# Nanobody mutations against a Bacteroidota cyclase

The target is a cyclase from Bacteroidota, possibly a single domain of it: MRSFSSSNEFHIFNINKPKKIKMNVIIKVSMANYDAWKEEFDNHAERAAVCDESKTTVGKVDETSCIVMLYDVDMKGMQELMGSEFMITLSEKMQIVNDEMHSFAPLQP

The starting binder is a nanobody, numbered sequentially along its chain: QLQLVESGGGLVQAGGSMRLSCAASRNVARYYVGWHRQAPGKQRELVAKIFLSIPAYADSVKGRFTISRDNTKNTVYLQMNSLKVEDTAVYYCAAIPNFSIEYYWGQGTQVTVSS

The two are predicted to dock like this:
């Protein structure tokens, strides 16, 4: 099979390079208390580091729910973070559940 | 590779109760695990899900259905009470890691509620 330049990540001929998945994500989130959740969310540097935090948007729905939009999410990195002991403990403590999650193609500038 | 096997379905009279079980082939303590159902001619719908110790329910089943888990058995349960004819469907167990977009599905178990 003929190979093309390995510098071009979207060509099928770069067969040994791991896929890196970046997606934009919208999530409906439930929690025990929005204000407490929002403080933790805003101060969570590890989460901010796996997306374009400059575009992160949170819309409060009520005292126990919100909608979160995340942009250019490193999906593998975020999955690893969300599976960490810290996030599991926090999710149990604050009753954090993703009610719905939808992904869409990255927006163009 | 995660495998899910449902059991406990069958025929029940309206007003009756039934418990479904979803046995996972490995630890799913950190997965979202849920029950979906599909009635003839209808789209599959989420009925209940559990993440860690936190359940959630569709409005149509709140107060009648209870989801629970036993992590020592890698099993998730759906207790269905006050069953109605409209609860008749194939019930599917599904599991997904947090922040993933791809589900693992069981084969389904038939629940038939007769009047």
């Amino acid at each position: 099979m003929r190979s093309f330049s390995s510098s071009n990540e979207f060509h099928i001929f770069n067969i040994n390079k791991p896929k890196k998945i970046k997606m934009n994500v919208i999530i409906k989130v439930s929690m025990a208390n929005y204000d407490a959740w929002k403080e933790e969310f805003d101060n969570h540097a590890e989460r901010a580091a796996v997306c374009d935090e400059s575009k992160t948007t949170v819309g409060k729905v009520d005292e126990t729910s919100c909608i979160v939009m995340l942009y250019d999410v490193d999906m593998k990195g975020m999955q690893e973070l969300m599976g960490s002991e810290f996030m599991i403990t926090l999710s149990e403590k604050m009753q954090i559940v993703n009610d719905e999650m939808h992904s869409f193609a990255p927006l163009q500038p | 590779q995660l495998q899910l096997v449902e059991s406990g379905g069958g025929l029940v009279q309206a007003g009756g109760s039934m418990r479904l079980s979803c046995a996972a082939s490995r630890n799913v303590a950190r997965y979202y695990v849920g029950w979906h159902r599909q009635a003839p001619g209808k789209q599959r719908e989420l009925v209940a899900k559990i993440f860690l110790s936190i359940p959630a329910y569709a409005d149509s089943v709140k107060g009648r259905f209870t989801i629970s888990r036993d992590n020592t058995k890698n099993t998730v349960y759906l207790q269905m009470n006050s069953l109605k004819v409209e609860d008749t469907a194939v019930y599917y167990c599904a599991a997904i890691p947090n922040f993933s977009i791809e589900y693992y599905w069981g084969q389904g178990t038939q629940v038939t509620v007769s009047s």

All structures and binding effects here are a model's estimates, and none has been measured.

## 1. F to Y at position 51

Problem: The starting nanobody is the first baseline. What happens when its CDR2 takes the mutation F to Y at position 51?

Solution: Predicted affinity falls sharply. F51 only grazes target I88, S91 and I96, yet with Y51 the model cannot place the binder reliably. The added hydroxyl may be hard to accommodate beside this mostly nonpolar patch, though such light contacts do not explain so large a loss.

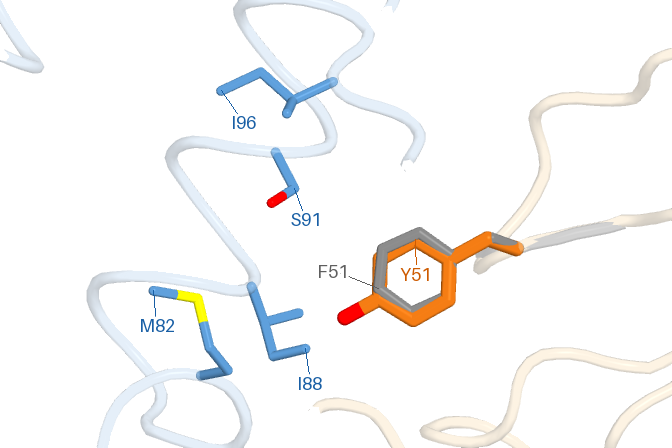
F (gray) to Y (orange) at binder position 51, overlaid on the baseline pose, with target M82, I88, S91 and I96 in blue. Only one of the repeated predictions is pictured each time, with dashes for its possible hydrogen bonds; some don't hold up in repeat predictions, and the text doesn't count them.

## 2. L to V at position 52

Problem: How does L to V at position 52, also in CDR2, compare with the baseline?

Solution: This design ranks far worse. L52 rests against I88, S91 and E92 on a target helix, while the V52 design has no dependable pose. Valine is still hydrophobic, but it is probably too short to cover the same surface.

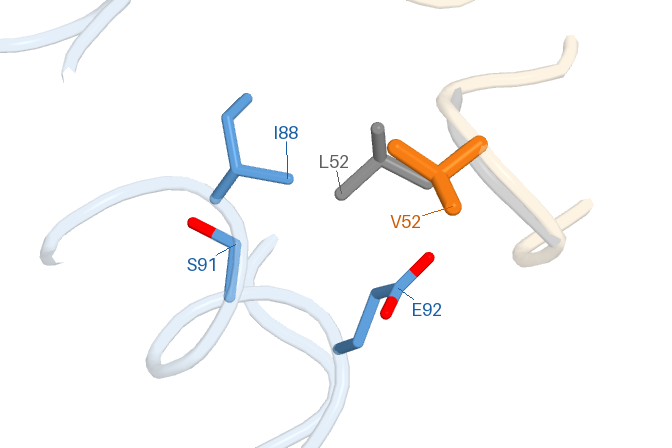
L to V at binder position 52, overlaid on the baseline pose, with target I88, S91 and E92.

## 3. N to H at position 98

Problem: In the binder's CDR3, what follows from N to H at position 98?

Solution: By the model, the nanobody is much less likely to bind. Binder N98 lies against target M82 and hydrogen-bonds to target N98. Histidine leaves the placement uncertain. It can form hydrogen bonds too, but its rigid ring may fit this space less well than an amide.

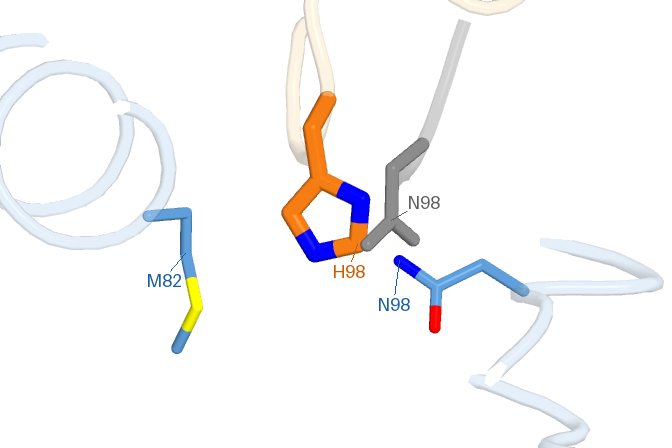
N to H at binder position 98, beside target M82 and N98.

## 4. F to V at position 99

Problem: Does F to V at position 99 in CDR3 help or hurt?

Solution: It is predicted to diminish binding greatly. F99 nestles among target V25, I27, L70, V73, M75, M78, Q79, M82 and M101, and a backbone hydrogen bond links it to Q79. No reliable complex emerges with valine, which presumably leaves much of this hydrophobic pocket empty.

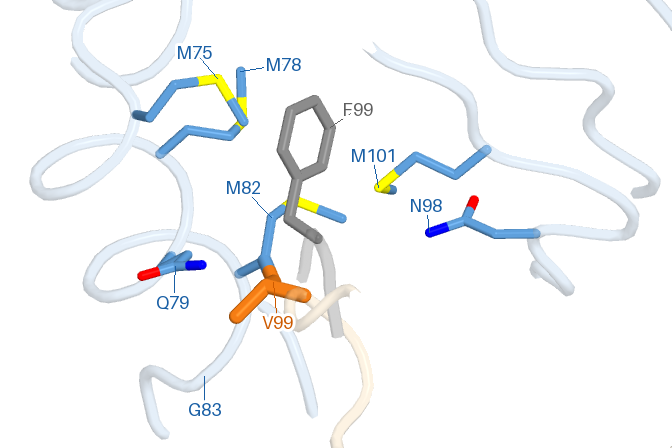
F to V at binder position 99, with target M75, M78, Q79, M82 and M101.

## 5. N to P at position 98

Problem: How does the binder fare with N to P at position 98 in CDR3?

Solution: It is expected to be a far weaker binder, and its pose becomes unclear. Proline lacks the amide that lets binder N98 hydrogen-bond to target N98. Its constrained backbone might also disturb the contact with target M82 or misdirect the neighboring binder F99.

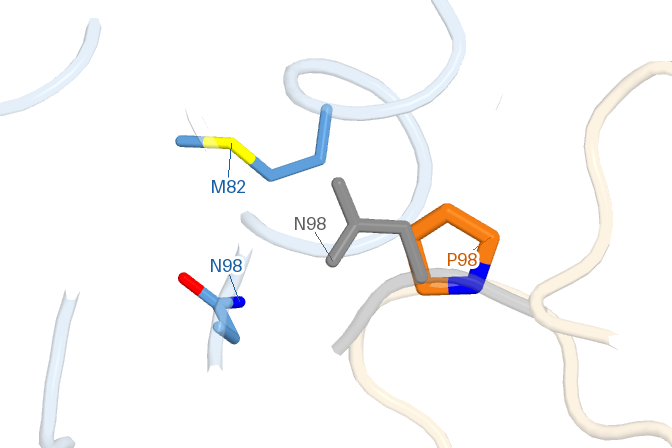
N to P at binder position 98, overlaid on the baseline pose, with target M82 and N98.

## 6. Y to L at position 32

Problem: What is the effect of Y to L at position 32 in CDR1?

Solution: Predicted affinity drops steeply. Y32 hydrogen-bonds to the backbone of target N98, which a leucine side chain cannot do. Losing that polar anchor may be why the model no longer settles on a placement.

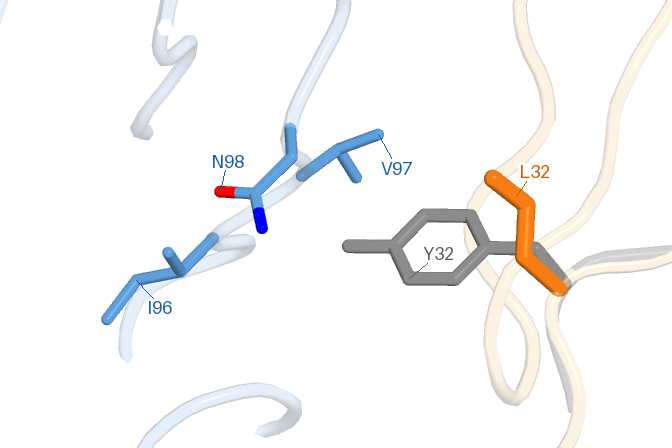
Y to L at binder position 32, overlaid on the baseline pose, with target I96, V97 and N98.

## 7. F to Y at position 99

Problem: Where does the CDR3 mutation F to Y at position 99 rank?

Solution: It ranks far below the baseline, with no trustworthy pose. The ring remains, but it now brings a hydroxyl to the pocket lined by target M75, M78, M82 and M101. Burying a polar group without a partner is costly, so the pocket seems to need nonpolar character as well as bulk.

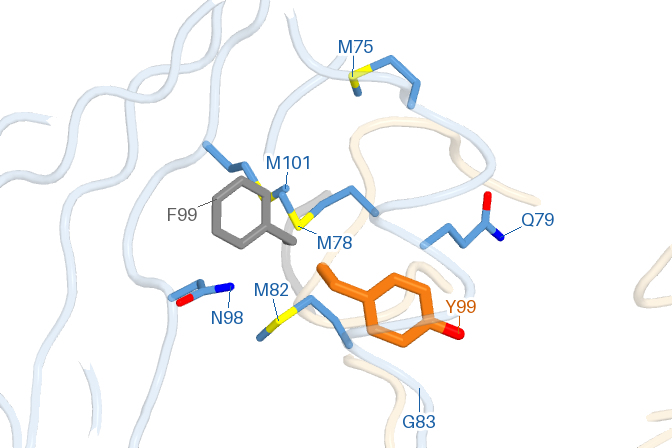
F to Y at binder position 99, among target M75, M78, Q79, M82 and M101.

## 8. K to Y at position 49

Problem: What does K to Y at position 49 in CDR2 do to the prediction?

Solution: Predicted affinity stays about the same, and the baseline keeps K49. Lysine hydrogen-bonds to the backbone of target N98 and D99. Tyrosine instead bonds to target R2 and D99 and leans on F4 and F13, while binder Y32 gains contact with target V97. One set of interactions appears to substitute for the other.

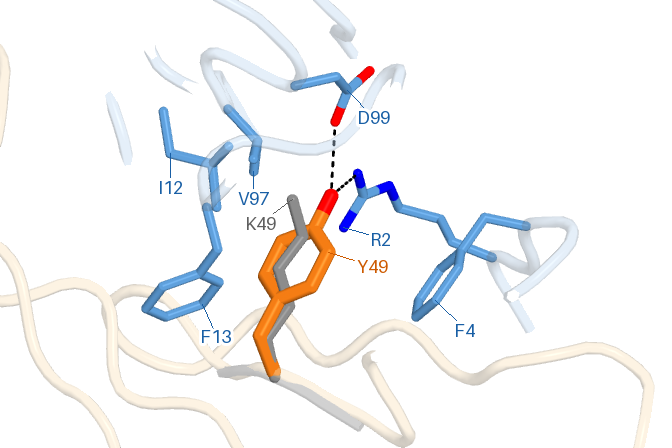
K to Y at binder position 49, with the old binder overlaid on the new pose near target R2, F4, F13 and D99.

## 9. R to N at position 30

Problem: Is R to N at position 30 in CDR1 favorable?

Solution: The mutation is predicted to diminish binding severely. R30 forms a salt bridge with target E85, hydrogen-bonds to the backbone of G83 and lies along I88. Short, neutral asparagine cannot form the salt bridge and probably misses the other contacts. Its design has no well-defined pose.

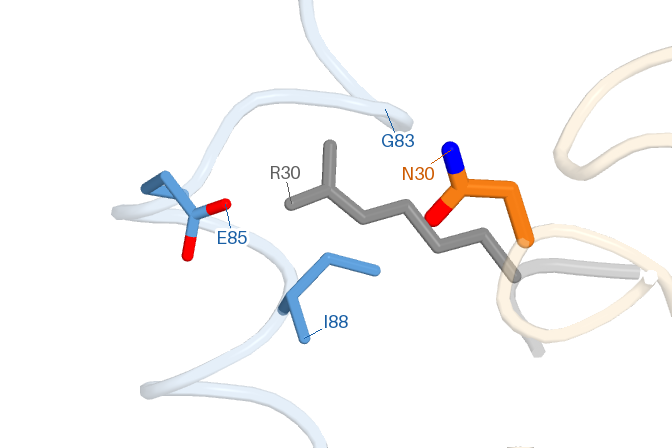
R to N at binder position 30, overlaid on the baseline pose, with target G83, E85 and I88.

## 10. N to Q at position 98

Problem: What comes of N to Q at position 98 in the binder's CDR3?

Solution: Predicted affinity rises, and this design becomes the baseline. Binder Q98 still lies against target M82, but hydrogen-bonds to its backbone in place of target N98, and the pose shifts. A longer, flexible amide plausibly reaches a partner that asparagine, histidine and proline cannot engage as well.

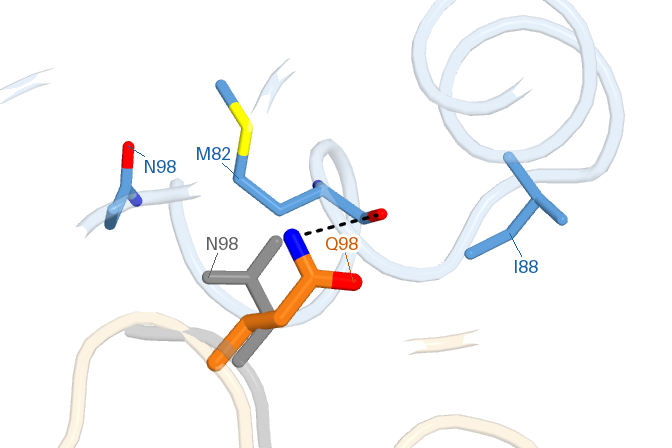
N to Q at binder position 98, near target M82, I88 and N98.

## 11. Y to W at position 32

Problem: With Q98 carried forward, how does Y to W at position 32 in CDR1 perform?

Solution: The model finds binding much less likely. In this baseline, Y32 presses against target V97 and N98 and bonds to the N98 backbone. Tryptophan gives no secure placement. Like leucine it lacks the hydroxyl, suggesting that tyrosine's shape and hydrogen-bond geometry matter more than hydrophobic area.

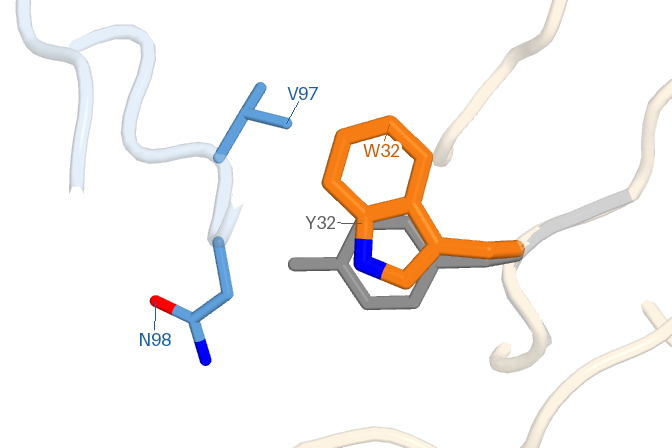
Y to W at binder position 32, overlaid on the baseline pose, with target V97 and N98.

## 12. R to Y at position 30

Problem: How does the model respond to R to Y at position 30 in CDR1?

Solution: It ranks the design far worse and cannot position it with confidence. Tyrosine could in principle cover target I88, but it has no positive charge for E85 and may miss the G83 backbone. Together with the asparagine result, this points to a need for arginine's charge and reach.

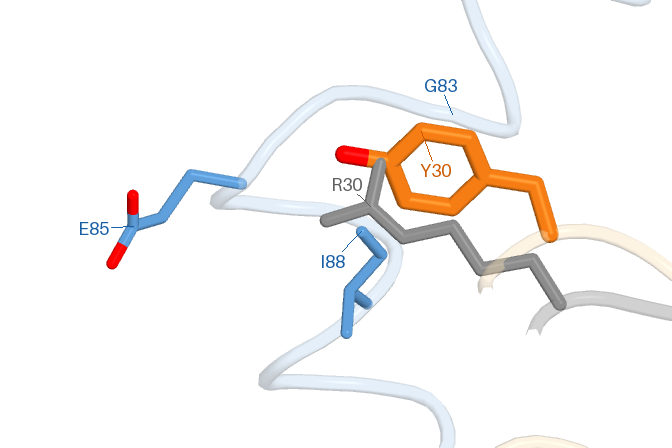
R to Y at binder position 30, facing target G83, E85 and I88.

## 13. F to V at position 99

Problem: What does F to V at position 99 do now that its CDR3 neighbor is Q98?

Solution: Predicted affinity again falls a long way. In the shifted pose, F99 contacts target I27, L70, M78, Q79, M82 and M101 and keeps the backbone bond to Q79. Valine leaves the complex unresolved, so Q98 apparently cannot compensate for an underfilled pocket.

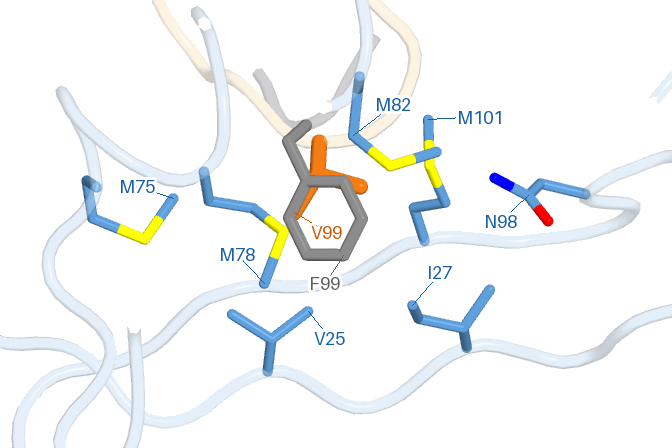
F to V at binder position 99, with target V25, I27, M75, M78, M82 and M101.

## 14. F to H at position 51

Problem: Should F to H at position 51 in CDR2 raise or lower predicted affinity?

Solution: A much weaker binder is expected. F51 just brushes target I88, S91, I96 and V97, so direct contacts say little about why H51 yields no reliable pose. Both histidine and tyrosine add polarity, and a nonpolar ring may be needed here to support the loop's shape.

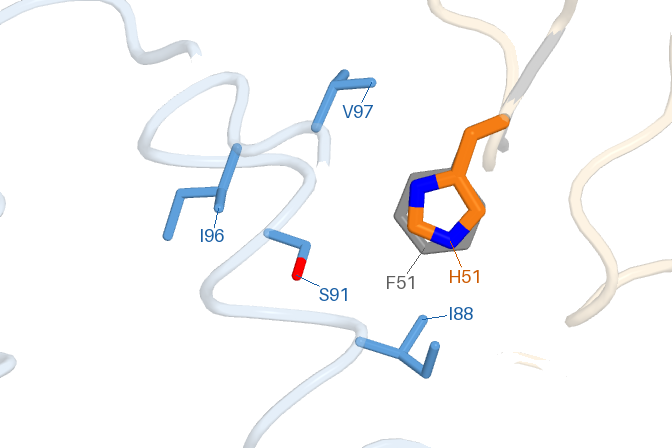
F to H at binder position 51, overlaid on the baseline pose, with target I88, S91, I96 and V97.

## 15. I to V at position 54

Problem: What results from I to V at position 54 in CDR2?

Solution: The design is far less likely to bind, by the model. I54 sits against target Q95 and V97, whereas the V54 design has no convincing placement. Valine is only one carbon smaller, so the fit may be tight, although these contacts hardly account for the size of the effect.

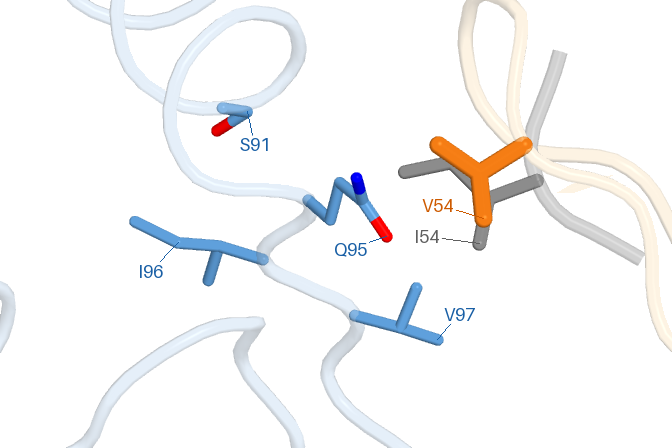
I to V at binder position 54, beside target S91, Q95, I96 and V97.

## 16. I to F at position 101

Problem: How does I to F at position 101 in CDR3 compare with the baseline?

Solution: It is predicted to boost binding greatly, and F101 joins Q98 in the baseline. Binder I101 only skims target M23, M101 and S103, while phenylalanine packs against these and H102. The broad ring probably fills spare room, and flexible methionine side chains are good partners for aromatic faces.

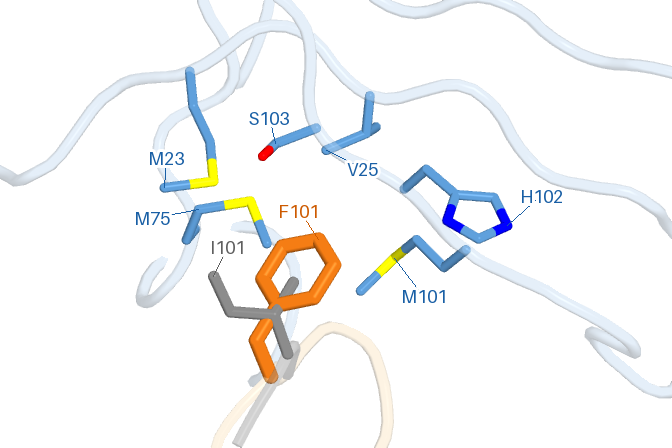
I to F at binder position 101, with target M23, M75, M101, H102 and S103.

## 17. A to K at position 56

Problem: With Q98 and F101 in the binder, what does A to K at position 56 in CDR2 do?

Solution: A stronger binder is expected, so K56 is carried forward. Alanine makes no consistent contact. Lysine forms a salt bridge with target D99, hydrogen-bonds to S30 and lies across V97, while binder K49 gains a bond to the target N98 backbone. A hydrocarbon stem with a charged tip seems well matched to this mixed surface.

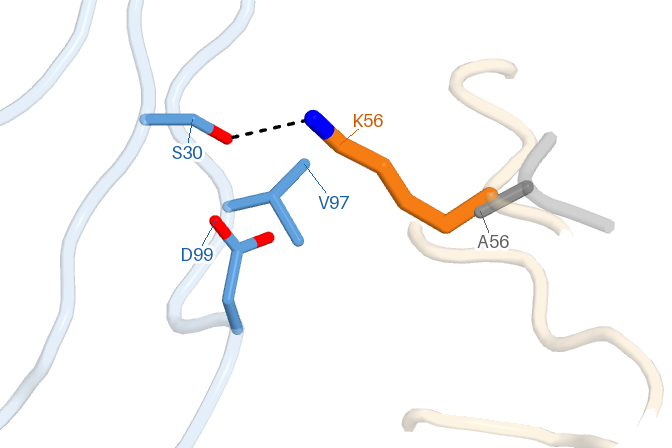
A to K at binder position 56, near target S30, V97 and D99.

## 18. K to N at position 56

Problem: At the same CDR2 site, how does K to N at position 56 rank?

Solution: It ranks worse, and the baseline retains K56. Asparagine loses the contacts with target S30, V97 and D99 and makes no lasting new ones. Like alanine, it is uncharged and probably too short to span the gap.

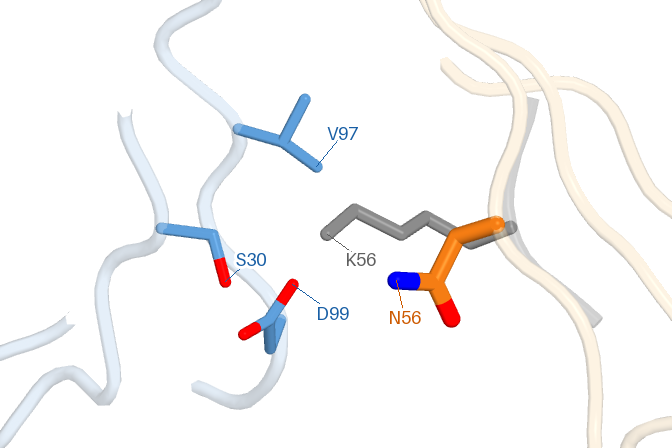
K to N at binder position 56, with target S30, V97 and D99.

## What this target wants from a binder

The best design combines N to Q at position 98, I to F at position 101 and A to K at position 56, and its predicted affinity is far above that of the start.

Its sequence is: QLQLVESGGGLVQAGGSMRLSCAASRNVARYYVGWHRQAPGKQRELVAKIFLSIPKYADSVKGRFTISRDNTKNTVYLQMNSLKVEDTAVYYCAAIPQFSFEYYWGQGTQVTVSS

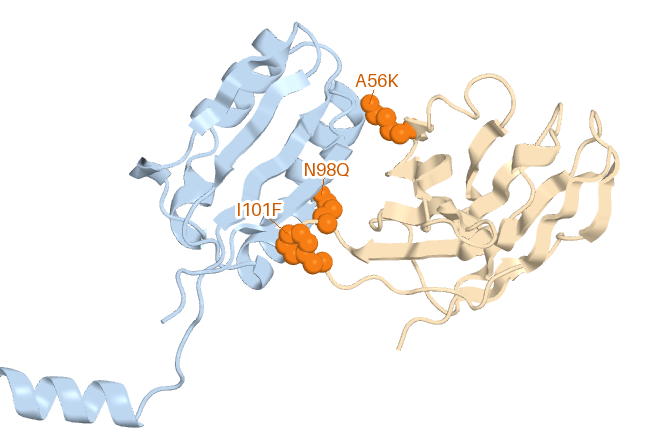
The final complex, with the target pale blue, the binder pale orange and side chains that differ from the start as orange spheres.

In CDR3, the predictions favor large nonpolar rings. Binder F99 fills the methionine-rich pocket, and F101 covers the adjoining surface of target M23, M75, M101, H102 and S103. Position 98 does best with glutamine, whose amide reaches the backbone of target M82.

In CDR1 and CDR2, they favor long, positive side chains opposite acidic ones: binder R30 for target E85, and binder K56 for target D99. Binder Y32 and K49 hydrogen-bond to the target backbone around N98, although position 49 also accepts tyrosine. Binder L52 and I54 supply hydrophobic packing, S53 hydrogen-bonds to target E92, and F51 is best retained despite its light contact.

The predictions argue against shrinking binder positions 52, 54 or 99 to valine, adding polarity to the rings at 51 or 99, and removing the charge at 30 or 56. They also disfavor leucine or tryptophan at 32, and histidine or proline at 98.